Student: A tyrosine sits in a loop of this target, an anti-sigma factor antagonist from Petrotogaceae, and an antibody Fv is modelled against it and the nearby helices.

The target sequence is: MDFTVDFSEKDSYYLIKVEGEIDAYHSATFKQKVKEKFAEPKFTKFVIDMSAVSYIDSAGLGAVVSLLKEARNLNKELVLAGLQSQVRKIFEMTKLDKIVKIVDTVEEA

The starting Fv is: VH: QVQLVQSGAEVKKPGSSVKVSCKASGGTFNIYDIHWVRQAPGQGLEWIGRIFPVAGTANYNQKFKGRATITADKSTSTAYMELSSLRSEDTAVYYCARDDSIEGEYLAYWGQGTLVTVSS VL: QIQLTQSPSSLSASVGDRVTITCSASSSSTSLYWYQQKPGKAPKAWIYYISNLVSGVPSRFSGSGSGTDYTLTISSLQPEDFATYYCQQESRRTATFGGGTKVEIK

Modelled complex:
Amino acid sequence: MDFTVDFSEKDSYYLIKVEGEIDAYHSATFKQKVKEKFAEPKFTKFVIDMSAVSYIDSAGLGAVVSLLKEARNLNKELVLAGLQSQVRKIFEMTKLDKIVKIVDTVEEA
Amino acid sequence: QVQLVQSGAEVKKPGSSVKVSCKASGGTFNIYDIHWVRQAPGQGLEWIGRIFPVAGTANYNQKFKGRATITADKSTSTAYMELSSLRSEDTAVYYCARDDSIEGEYLAYWGQGTLVTVSS
Amino acid sequence: QIQLTQSPSSLSASVGDRVTITCSASSSSTSLYWYQQKPGKAPKAWIYYISNLVSGVPSRFSGSGSGTDYTLTISSLQPEDFATYYCQQESRRTATFGGGTKVEIK
């Protein structure tokens, strides 16, 4: 399973679809690709569709914190959508679910 | 400021086990990995393994699988590395280190090192 | 699991010299780091993600690479740069250090 990050534009937000594992091996690519899209000017809302993300570790969590910090510095909104149950549990155990907006589906963002 | 303080030097007999502790202070213990790295006298760095304390999951250098056990106690912010069936070749300084998951996954913070001497 | 080969294992150089250290990996990754270590001390992180200098590292240091071949370069060697340098690569859940390159005074 390859790690991919795909960008698309929706009616009122930018969608970033991530697939694979967000771990120490992929975290640099993940951060870089998402931060590049924060420069896009049309919308301030960014939805990261994580429904195809099967694994996250401390590096992946650190990447999300880095992205949230950058989004806040740029007055952008970051929403995570579609977390698989094992990934959602890690966010809850670290309390990151209290800091970043998480929704069940992209449509709810 | 993050600090990692390790337990003191140990002298061990071949065939025994050693358990080295690493207490983290400052910063957040539970979101980052704790790594263990050793260095035999005059030799290079050798990665032993890591633990993600939140999940309790550890990963090991294949060389040490079966002999090394890495654990963490979140309530005391302390990580442990236990190495069993010690041999003279295990004589080394053992370091714990914490990565910086936000900026990059490099080992930003290092303990002072623990000398483990295995001699008969 | 990743194999890292550093070369040379040691080198002698004079203050002011340009020094290049290489690290060859069995697979490519942007998760490639360099550490500096002086005798009796813990290693210090030096370069991350192939080419980014850790805060406080002098600008005479640079990192580069693509594919499986990576370099650390010191443009004009200074007395405080005599040390051993290690590359490190992350892979899925594991990490590996290179064998180290000792930079000695000539």

How do they fit together?

Tutor: The light chain meets that tyrosine, target Y25, while the heavy chain reaches helical residues such as target S58, V65 and M93. Numbering is sequential along each chain. Every structure and outcome here is a computational prediction, with no assay behind it. Each variant is compared with the parent sequence, the best design so far.

Student: If the binder carried heavy G104E, would it bind more strongly?

Tutor: No, it is predicted to bind far more weakly. This CDR-H3 glycine just grazes target K31, and with glutamate the complex has no reliable pose. An acid near a lysine sounds attractive, but the loop may need glycine's small size or backbone freedom.

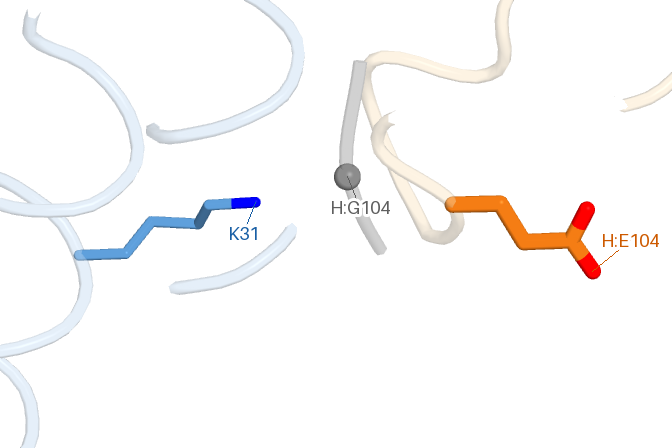
Heavy G104E is laid onto the parent's pose near target K31, with the old side chain gray, the new one orange and the target's residues blue. Each close-up shows one of several predicted models, with close polar atoms joined by dashes; the text follows the consensus of the predictions, so the two can differ.

Student: True or false: heavy V54I strengthens binding.

Tutor: False; predicted binding gets much weaker. Valine in CDR-H2 rests against target M93 and T94, while the isoleucine variant cannot be placed with confidence. The fit may be too snug for an extra carbon.

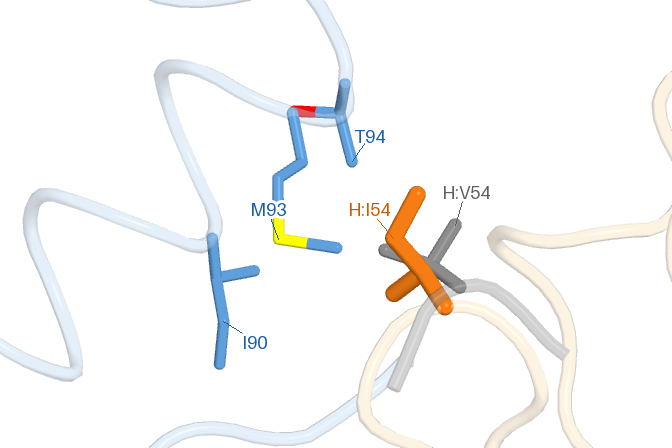
Heavy V54I is shown with target I90, M93 and T94.

Student: I'm worried light S91G might wreck binding. Should I be?

Tutor: No, it is predicted to enhance it, and the edit joins the parent sequence. Either residue at this CDR-L3 position only brushes target Y25, and heavy F52 loses its packing against target I90. The contacts don't explain the gain, though glycine might ease the loop's turn.

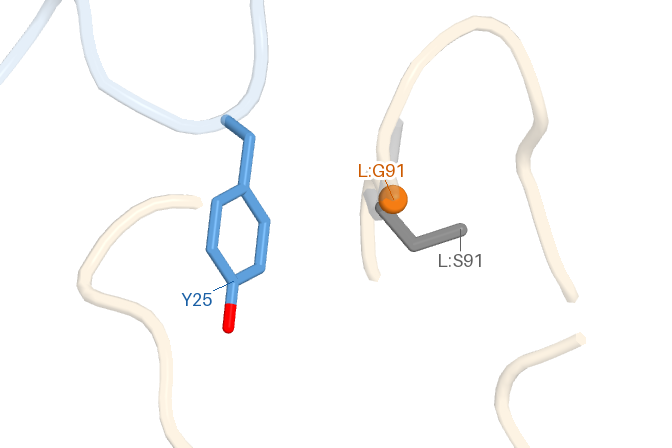
Light S91G is shown beside target Y25.

Student: Would light S27P make binding stronger?

Tutor: No, modelled binding stays about the same, so serine remains. Both serine and proline in CDR-L1 merely skim target Y25, which suggests that little depends on this side chain.

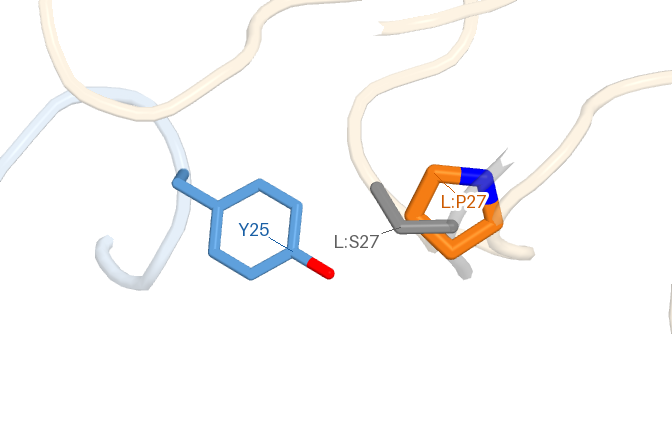
Light S27P appears next to target Y25.

Student: True or false: heavy I102L improves binding.

Tutor: False; computed binding falls sharply. This CDR-H3 isoleucine lies against target V65 and S66, and its backbone hydrogen-bonds to target K31. Leucine leaves no trustworthy pose. The two are equal in size, so where the side chain branches probably matters.

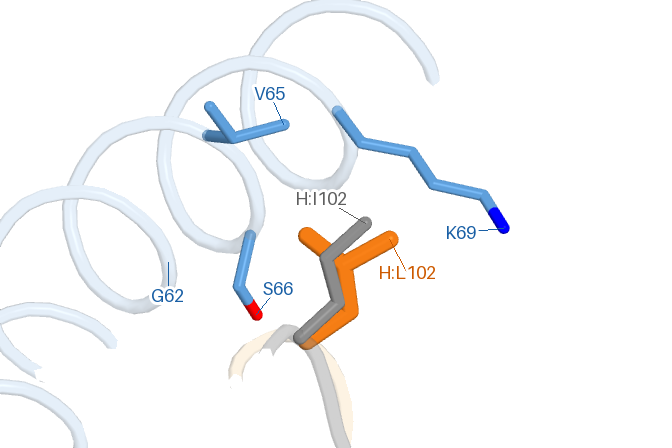
Heavy I102L is drawn with target G62, V65, S66 and K69.

Student: Should I worry that heavy A55V might harm binding?

Tutor: No, binding is expected to improve, and the edit is carried forward. Alanine in CDR-H2 scarcely reaches target I90 and M93, whereas valine packs against that isoleucine. The larger nonpolar side chain plausibly closes a gap over this hydrophobic patch.

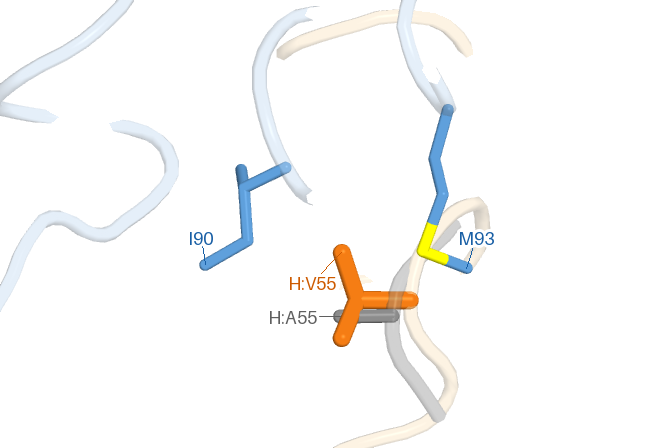
Heavy A55V is shown with target I90 and M93.

Student: If the binder carried heavy V55M, would its hold get stronger?

Tutor: No, it is predicted to stay much the same, and valine is kept. Methionine retains the packing against target I90 and extends it to target M93, while light R93 gains a salt bridge to target D23. The cost of ordering a flexible side chain may offset the added contact.

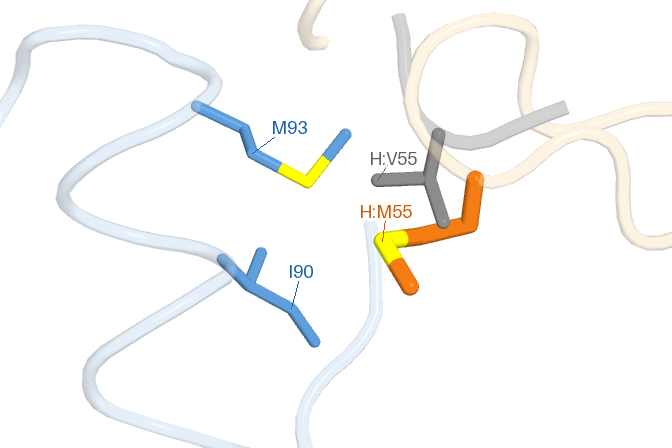
Heavy V55M appears beside target I90 and M93.

Student: True or false: light R92V strengthens binding.

Tutor: False; predicted binding is essentially unchanged, so arginine stays. In CDR-L3 it forms a salt bridge with target E21 and leans on target Y25. Valine keeps only the tyrosine contact, suggesting that this salt bridge adds little overall.

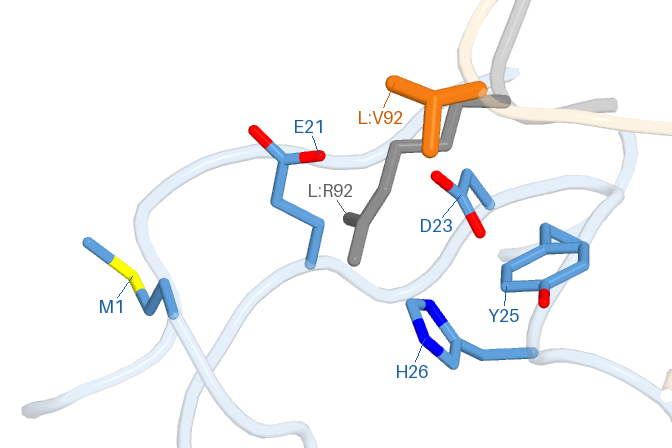
Light R92V is drawn with target E21, D23, Y25 and H26.

Student: Is light T30I a threat to binding?

Tutor: No, it seems to leave modelled binding alone, and it is not adopted. Threonine in CDR-L1 lightly touches target A28 and T29, and isoleucine settles against that alanine. The new nonpolar contact may be too small to matter.

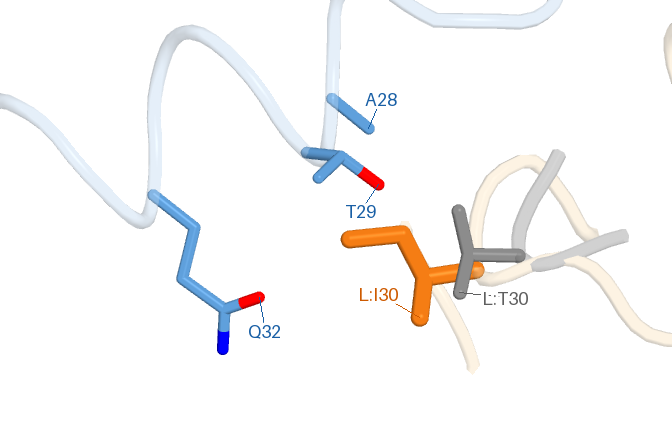
Light T30I is shown near target A28, T29 and Q32.

Student: Would the binder hold on more tightly with heavy E105M?

Tutor: No, computed binding stays about level, and the parent sequence stands. This CDR-H3 glutamate sits against target A24 and A59 and hydrogen-bonds to target S27. Methionine makes no lasting contact, and target K31 loses its hydrogen bonds to light Y49 and the heavy E103 backbone. Perhaps those polar bonds barely repay the cost of stripping water from charged groups.

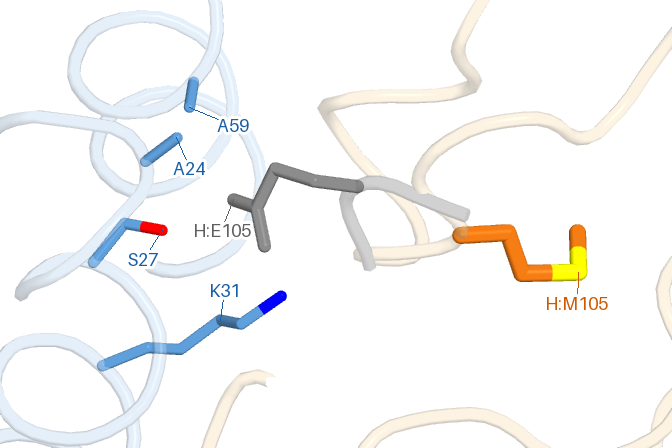
Heavy E105M appears with target A24, S27, K31 and A59.

Student: True or false: heavy G104E strengthens binding in the current parent sequence.

Tutor: False; the prediction is again far weaker. Where glycine grazes target K31, glutamate finds no stable partner. Heavy I102 loses its backbone hydrogen bond to target K31 and its packing against target S66, and light Y49 no longer packs against that lysine. The edit appears to unsettle its neighbours.

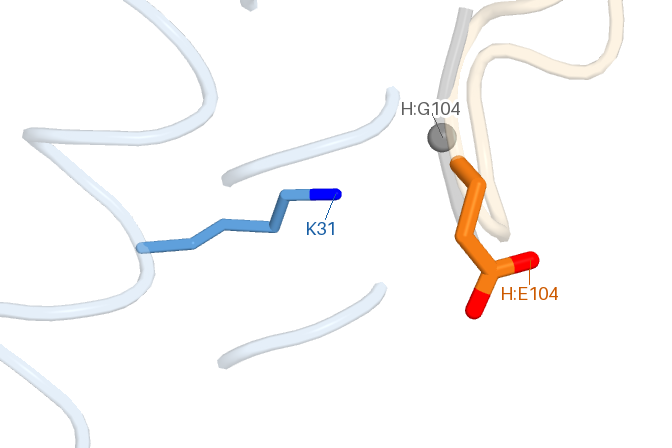
Heavy G104E is shown beside target K31.

Student: I'm worried heavy S101Y might wreck binding. Should I be?

Tutor: Yes, binding is predicted to worsen greatly. This CDR-H3 serine makes glancing contact with target K31, S58, A59, G62 and A63, and tyrosine yields no dependable pose. There is probably no room for a ring so close to the helix.

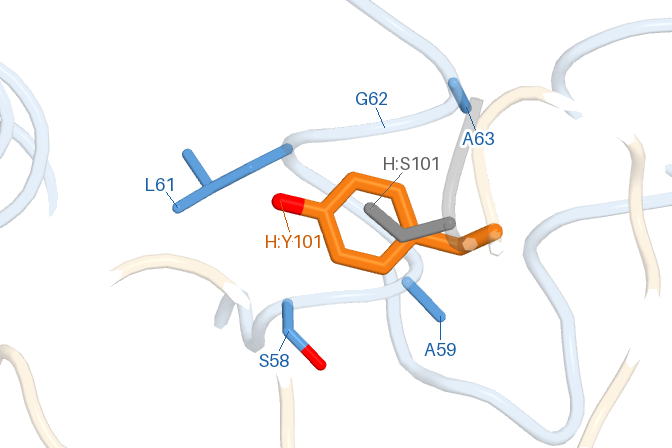
Heavy S101Y is drawn with target S58, A59, L61, G62 and A63.

Student: If the binder carried heavy Y32L, would binding get stronger?

Tutor: No, it is expected to weaken a great deal. Tyrosine and leucine alike hardly touch target S58, so the contacts don't account for the loss. The ring may support the shape of CDR-H1 or its neighbouring loops.

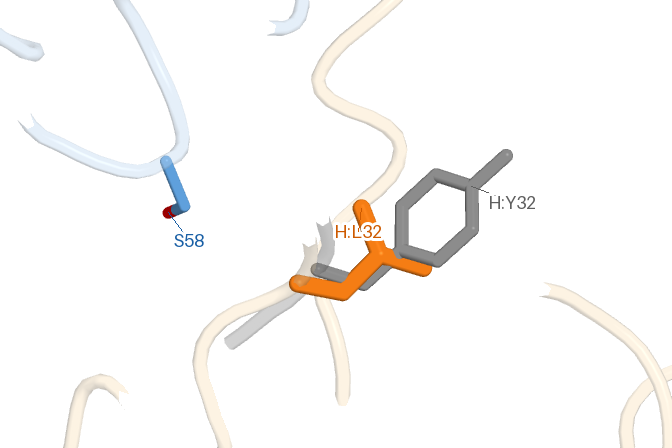
Heavy Y32L appears near target S58.

Student: True or false: heavy I102N strengthens binding.

Tutor: False; modelled binding is much weaker. Isoleucine packs against target V65 and S66, with backbone hydrogen bonds to target K31 and S66 in this parent. Asparagine keeps only the backbone bond to the serine. Taken with the leucine variant, this suggests a need for both nonpolar character and isoleucine's shape.

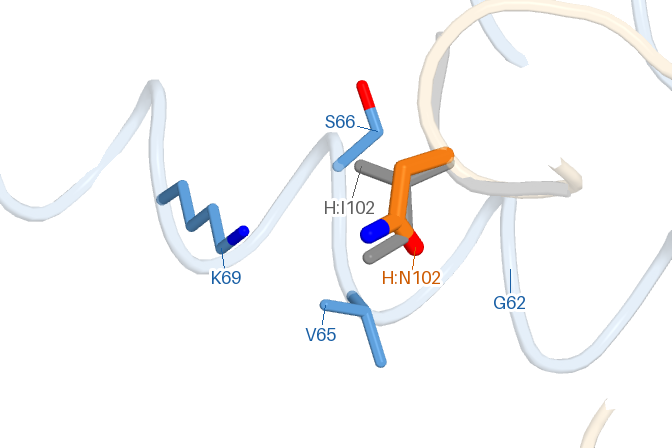
Heavy I102N is shown with target G62, V65, S66 and K69.

Student: Should I worry that heavy E105Y + light R92H might harm binding?

Tutor: No, predicted binding improves greatly, and both edits enter the parent sequence. Heavy Y105 keeps glutamate's packing against target A24 and A59 but drops the hydrogen bond to target S27. Light H92 still rests on target Y25, without arginine's salt bridge to target E21. Elsewhere, light R93 gains a salt bridge to target D23, and light Y49 loses its hydrogen bond to target K31. A ring may cover the alanines better, and histidine may suit the target's tyrosine, but the edits come together, so neither can take the credit.

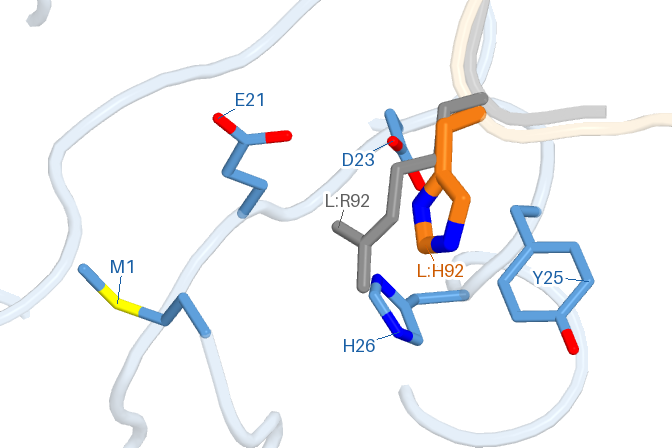
Light R92H is drawn with target E21, D23, Y25 and H26.

Student: Would heavy Y105F make binding stronger?

Tutor: No, computed binding drops steeply, so tyrosine stays. Phenylalanine also packs against target A24 and A59. Heavy F29 gains packing against target V65, while light R93 loses its salt bridge to target D23. The tyrosine hydroxyl seems important here, though its direct contacts don't show why. The lost bridge is a doubtful explanation, since heavy V55M gains it without a predicted benefit.

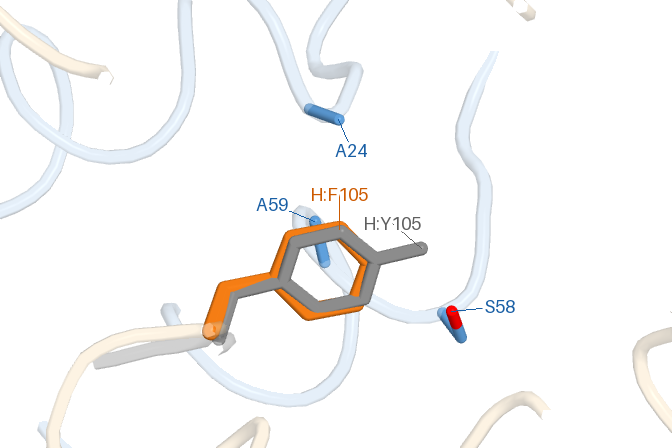
Heavy Y105F appears with target A24, S58 and A59.

Student: Which design comes out best overall?

Tutor: The one carrying heavy A55V + heavy E105Y + light S91G + light R92H. It is predicted to bind far better than the start, and its interface is modelled with confidence.

Its sequence is: VH: QVQLVQSGAEVKKPGSSVKVSCKASGGTFNIYDIHWVRQAPGQGLEWIGRIFPVVGTANYNQKFKGRATITADKSTSTAYMELSSLRSEDTAVYYCARDDSIEGYYLAYWGQGTLVTVSS VL: QIQLTQSPSSLSASVGDRVTITCSASSSSTSLYWYQQKPGKAPKAWIYYISNLVSGVPSRFSGSGSGTDYTLTISSLQPEDFATYYCQQEGHRTATFGGGTKVEIK

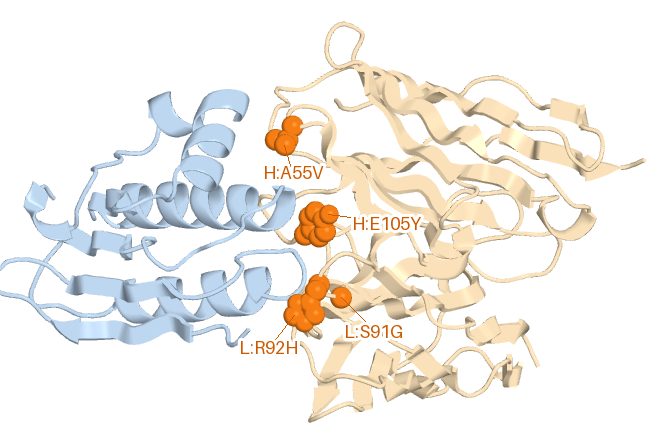
The whole final complex shows the target in pale blue and the binder in pale orange, with side chains that differ from the start as orange spheres.

Student: So what does this target want from a binder?

Tutor: The predictions favor closely fitted nonpolar side chains along its helices. Heavy I31 and F52 cover target L61 and T94, heavy V54 meets target M93 and T94, and heavy I102 lies on target V65 and S66. At heavy 55, valine or methionine is large enough to pack against target I90. Over target A24 and A59, the preferred residue is heavy Y105, hydroxyl included, in combination with light H92.

Around target Y25, they favor packing from light S29 and H92, hydrogen bonds from light S28 and S31, and glycine at light 91. Light R93 supplies a positive charge for target E21 and D23, while light 92 does not need one.

They argue against glutamate at heavy G104, a bulky ring at heavy S101 and leucine at heavy Y32, however faint those residues' contacts look. They also warn against assuming that a similar side chain is safe at heavy V54, I102 or Y105, where exact shape and chemistry appear to matter.